The target is release factor glutamine methyltransferase from Pseudomonadota.

Target sequence: MPAVKSSQTVSDALHTATMLLSRSSPSARLDAELLLEYVTGLSRTNFRANPERELPANAGWSFQQLVKRRAQGEPVAYIRQQQEFWSLLLEVSPAVLIPRPETELVVERVLAHINKEDPVRVADLGTGSGAIALAVASERRQAQVTAIDASKDALELASRNIGRLQLTNVSLLHGSWFAPVAGQKFHAIASNPPYIAQDDPDLAPDVRKFEPVMALISGRTGLEAIDAILRDAPTHLESDGWLVLEHGWKQAEGVRQRLVRQGFVHVRSHADLAGHERVTEGQWPGTQRGPWPEPPRG

Starting binder: MSPDKRELVEVLVAFVRDHLGYSDEQAEAERAKLSGMSDEELKAFARAFLVAVAREGNPMNRYGLSQLRRAYVRFA

All structures and binding effects here are computed predictions, and experiments might show something different.

## Variant 1

Does Arg47Tyr + Leu50Met improve predicted binding?

Result: Yes, and it becomes the best design so far. Both replacements sit in binder helix 3. Arg47 has no lasting partner, whereas Tyr47 rests against target Leu273, and Met50 keeps leucine's contact with that same residue. Fuller nonpolar cover of Leu273 plausibly outweighs hydrogen bonds lost to target Trp86 and Ser87, though neither replacement is tested alone.

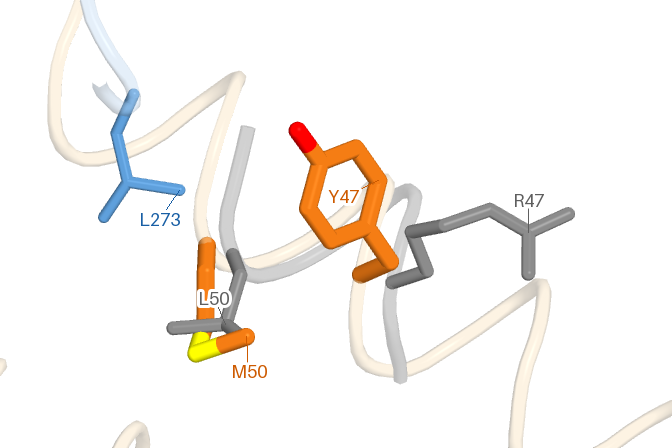
Arg47Tyr + Leu50Met beside target Leu273, with old side chains gray, new ones orange and target residues blue. Throughout, dashed lines are the polar contacts of just the one model drawn; the discussion ignores those that don't recur across predictions.

## Variant 2

How would you describe the impact of Arg55Ile + Pro59Trp?

Result: Negative for predicted binding, so both are dropped. In binder helix 3, Arg55 hydrogen-bonds to the backbone of target Leu273 and lies against Ala274. Isoleucine's side chain cannot donate that bond and only grazes them. In the binder's loop, Trp59 meets target Ser27 just as proline does. Binder Ser66 also loses its hydrogen bonds, so lost polar contacts may explain the decline.

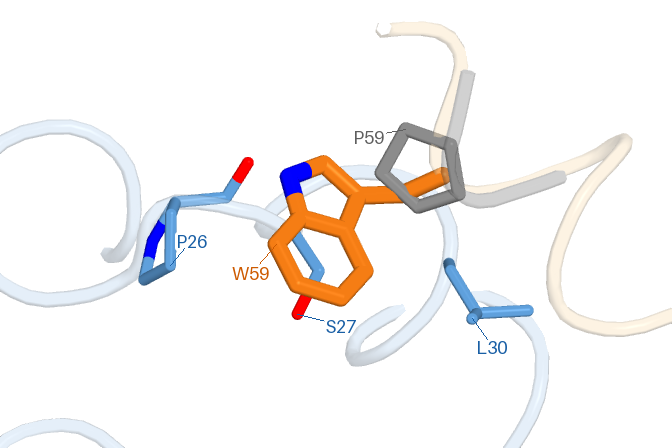
Pro59Trp near target Pro26, Ser27 and Leu30.

## Variant 3

Is Met60Glu + Val73Trp expected to be affinity-enhancing, affinity-reducing or affinity-neutral?

Result: Affinity-reducing in the model, and set aside. In the binder's loop, Met60 touches target Arg29, Leu30 and Glu33; glutamate keeps only Leu30, perhaps repelled by Glu33. In binder helix 4, Trp73 adds target Leu111 and Glu139 to valine's partners, Trp86 and Glu108, but binder Tyr47 loses Leu273. The wider reach does not rescue the pair.

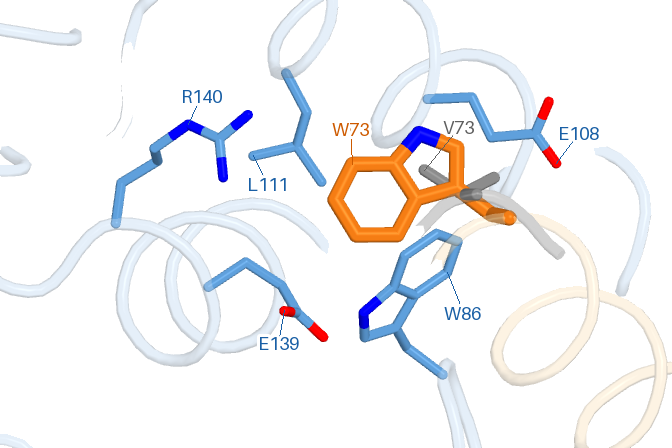
Val73Trp among target Trp86, Glu108, Leu111 and Glu139.

## Variant 4

Is Tyr47Ala + Arg70Gln predicted to bind more strongly?

Result: No, it is predicted to bind far more weakly and is discarded. Alanine removes the ring covering target Leu273, while glutamine replaces the helix 4 arginine lying against target Trp86 and Ser87. The binder cannot be placed reliably, so its new contacts are unknown, and either replacement could be responsible.

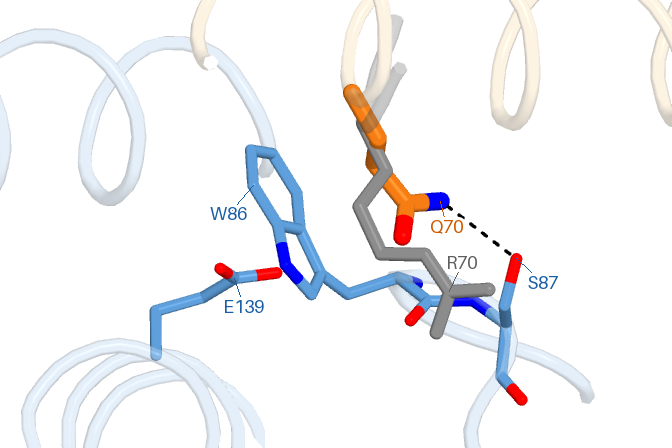
Arg70Gln with target Trp86, Ser87 and Glu139.

## Variant 5

How does Pro59His + Arg74Met affect the favourability of binding?

Result: Computed favourability goes down, so neither stays. Binder His59 preserves proline's contact with target Ser27. In binder helix 4, Met74 still touches target Glu139 but, being neutral, loses arginine's salt bridge. That is a plausible cost, even though binder Arg70 now pairs with Glu139.

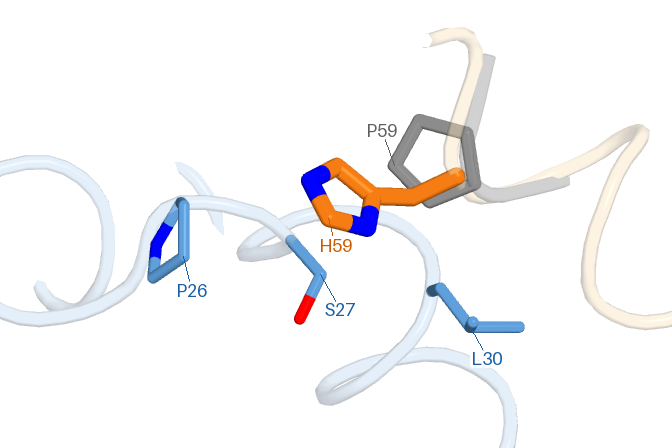
Pro59His near target Pro26, Ser27 and Leu30.

## Variant 6

Met60Gln + Tyr72Arg: keep or toss?

Result: Keep; predicted binding improves, making this the best design so far. Binder Gln60 retains methionine's contact with target Leu30 and adds hydrogen bonds to Glu33, Arg44 and Arg48. A neutral amide both donates and accepts, which may suit this patch of mixed charge. In binder helix 4, Tyr72 has no stable contact and Arg72 only brushes target Glu108, though its charge could contribute.

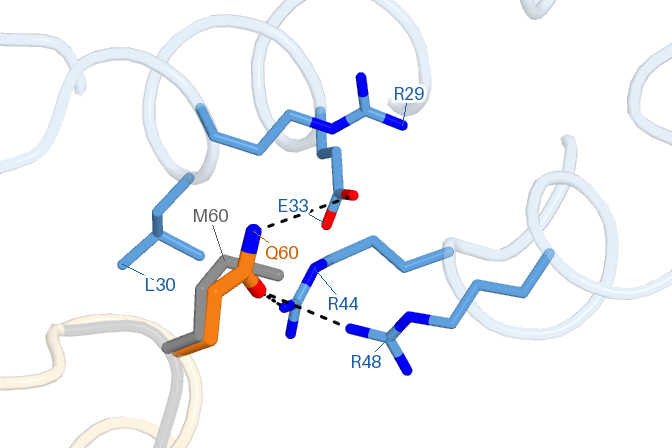
Met60Gln among target Arg29, Leu30, Glu33, Arg44 and Arg48.

## Variant 7

Does Arg69Asn + Val73Leu represent an improvement?

Result: No, a large predicted regression, and it is rejected. In binder helix 4, Arg69 lies against target Trp86 and forms salt bridges with Glu104 and Glu108. The short, neutral asparagine scarcely reaches them. Binder Leu73 keeps valine's partners, so suspicion falls mainly on position 69, although other contacts shift too.

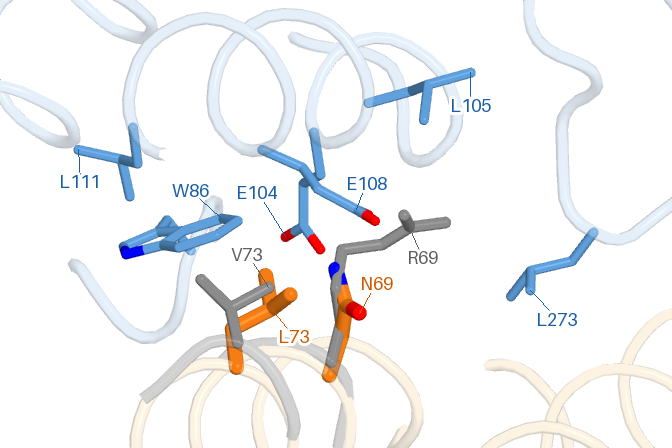
Arg69Asn + Val73Leu facing target Trp86, Glu104 and Glu108.

## Variant 8

What impact would you expect from Ala54Val + Arg69Tyr?

Result: Positive for modelled binding, giving a new best design so far. In binder helix 3, Val54 extends alanine's contact with target Leu273 to Ala274. Binder Tyr69 gives up the salt bridges but contacts target Trp86, Glu104, Glu108 and Leu273, and hydrogen-bonds to Glu108. Positive charge therefore seems dispensable at 69 when a large side chain fills the site, though Val54 may share the credit.

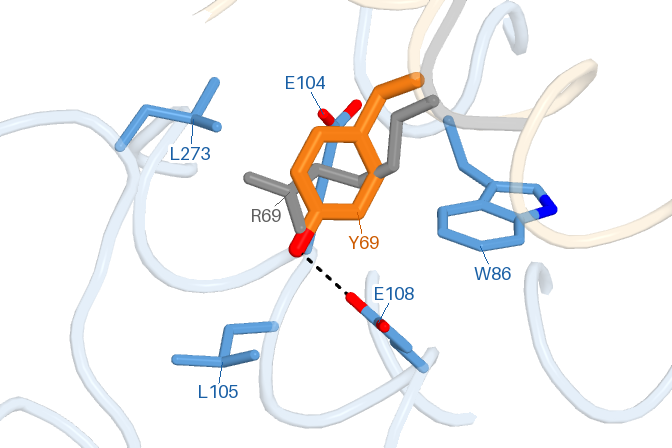
Arg69Tyr among target Trp86, Glu104, Glu108 and Leu273.

## Variant 9

How would you categorise Gln60Tyr + Arg70His: enhancing, reducing or neutral?

Result: It reduces predicted affinity and is left behind. Binder Gln60 by now holds only target Leu30 and Arg44; tyrosine keeps both and adds Arg29 and Glu33. Binder His70, like arginine, engages target Trp86 and Ser87, and adds a hydrogen bond to Glu139. These richer contacts do not explain the decline.

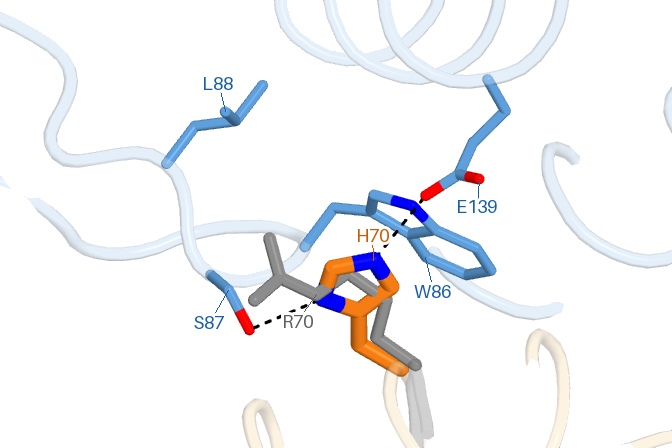
Arg70His beside target Trp86, Ser87, Leu88 and Glu139.

## Variant 10

Is stronger binding predicted for Pro59Leu + Arg70Ser?

Result: No, the prediction is weaker binding, so both are dropped. Binder Leu59 reaches target Pro26 as well as Ser27. Binder Ser70 still touches target Trp86 and hydrogen-bonds to Ser87, but lacks arginine's bond to the Trp86 backbone and its packing against Ser87. Serine may be too short. Binder Gln60 also loses its bond to target Arg44.

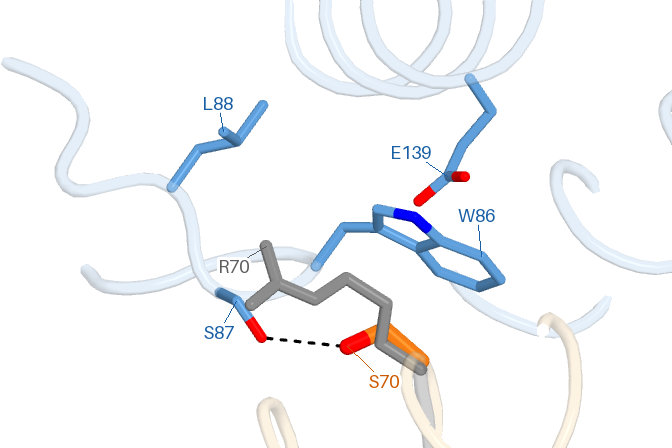
Arg70Ser beside target Trp86, Ser87, Leu88 and Glu139.

## Variant 11

What happens to the favourability of binding with Tyr63Glu + Arg74Lys?

Result: It falls steeply in the prediction, and the pair is discarded. In the binder's loop, Tyr63 lies across target Leu30, Leu34 and Arg44, and a carboxylate would probably suit those leucines poorly. Lys74 keeps the charge with which arginine pairs with target Glu139, so it looks the milder change. With no dependable model of this complex, that remains inference.

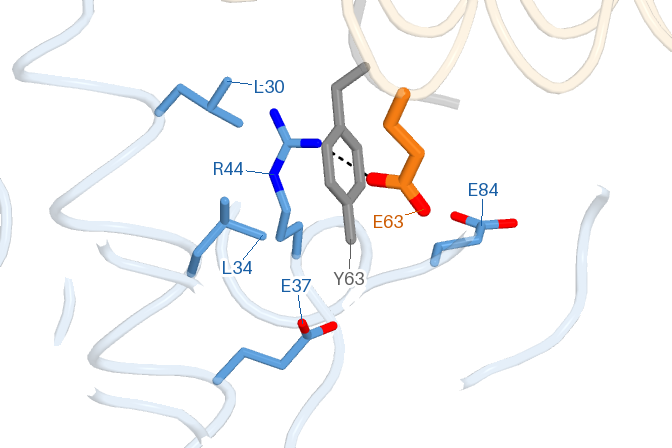
Tyr63Glu with target Leu30, Leu34, Glu37 and Arg44.

## Variant 12

Tyr47Met + Tyr63Met: keep or toss?

Result: Either, since predicted binding is about the same; the tyrosines stay. Binder Met47 only skims target Leu273, and Met63 keeps target Leu30 and Arg44 but not Leu34. Binder Arg55 also loses its bond to the target backbone. The tolerance suggests that sizeable hydrophobic side chains can stand in for these rings.

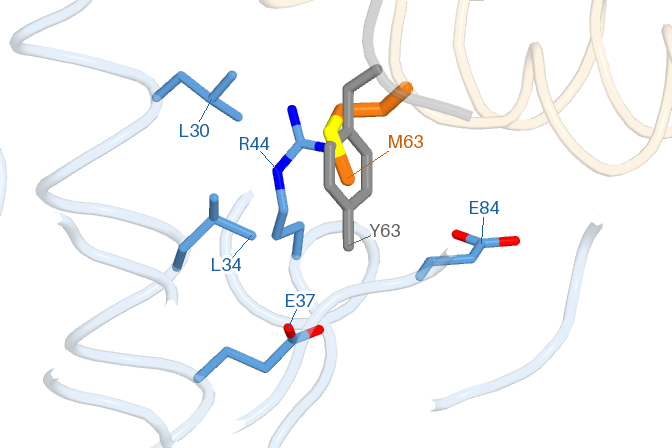
Tyr63Met with target Leu30, Leu34, Glu37 and Arg44.

## Variant 13

Is Gln60Leu + Arg70Asp an improvement?

Result: No, predicted binding is far worse, and neither is kept. Leucine cannot reproduce binder Gln60's hydrogen bond to target Arg44. Aspartate replaces the long arginine along target Trp86 and Ser87 with a short acid that nearby Glu139 may repel. The binding arrangement is too uncertain to confirm either explanation.

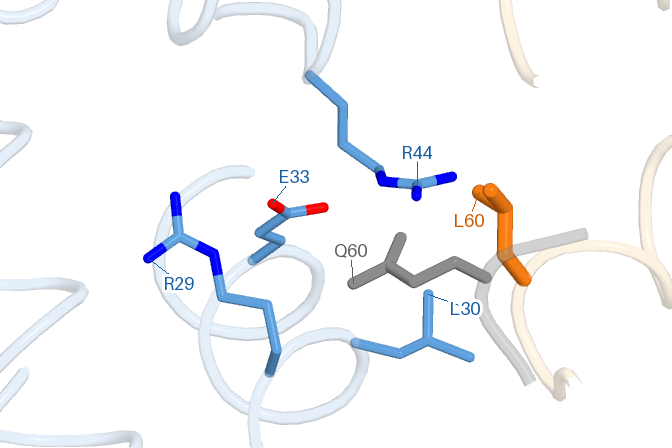
Gln60Leu, laid onto the earlier design's pose, near target Arg29, Leu30, Glu33 and Arg44.

## Variant 14

How would you describe the effect of Val54Gly + Tyr69Arg?

Result: Negative for computed binding, so it is set aside. Binder Gly54 loses valine's contact with target Ala274, hardly meets Leu273 and may loosen its own helix. Binder Arg69 regains salt bridges to target Glu104 and Glu108 but gives up tyrosine's contact with Leu273. Binder Tyr47 and Arg55 also lose interactions with that leucine, so uncovering it is a plausible cause.

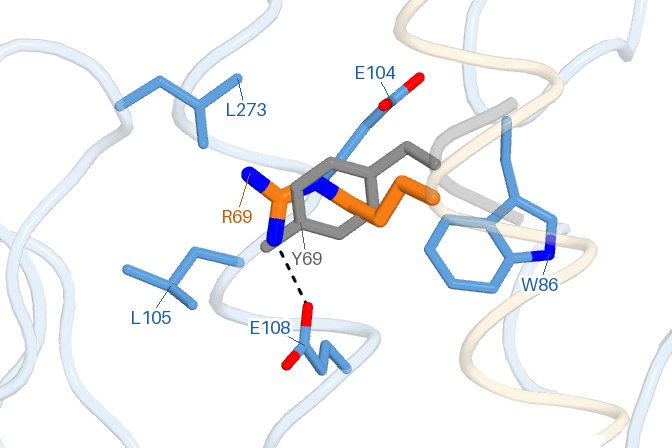
Tyr69Arg among target Trp86, Glu104, Glu108 and Leu273.

## What the target wants

The best design overall is variant 8, predicted to bind far better than the start. It carries Arg47Tyr + Leu50Met + Ala54Val + Met60Gln + Arg69Tyr + Tyr72Arg.

Final binder: MSPDKRELVEVLVAFVRDHLGYSDEQAEAERAKLSGMSDEELKAFAYAFMVAVVREGNPQNRYGLSQLYRARVRFA

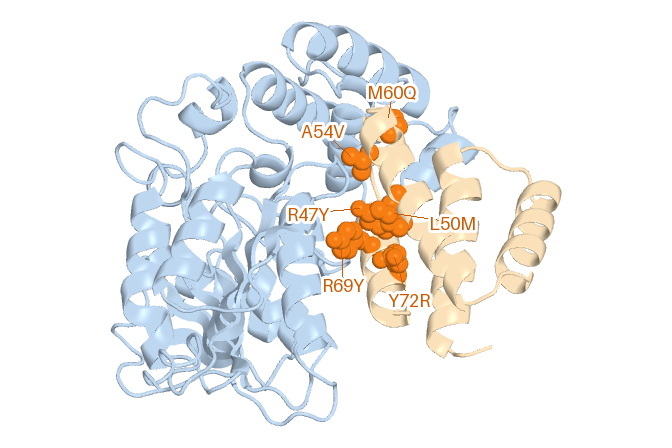
The final complex, with the target pale blue, the binder pale orange and side chains that differ from the start as orange spheres.

Because replacements come in pairs, preferences at single positions are inferred. The predictions favor hydrophobic cover of target Leu273 by binder Tyr47, Met50, Val51 and Val54, with Arg55 bonding to that leucine's backbone. In the binder's loop, they favor retaining Pro59, a neutral amide at 60 facing target Arg44, and a sizeable hydrophobic side chain at 63 against target Leu30.

Along binder helix 4, they favor packing around target Trp86 together with polar bonds to the nearby acids: binder Ser66 to Glu104, Tyr69 to Glu108 and Arg74 to Glu139, with Arg70 and Val73 against the tryptophan. They disfavor variants with small side chains at binder 47 or 69, glycine at 54, acids at 60, 63 or 70, or replacements for the arginines at 55, 70 and 74.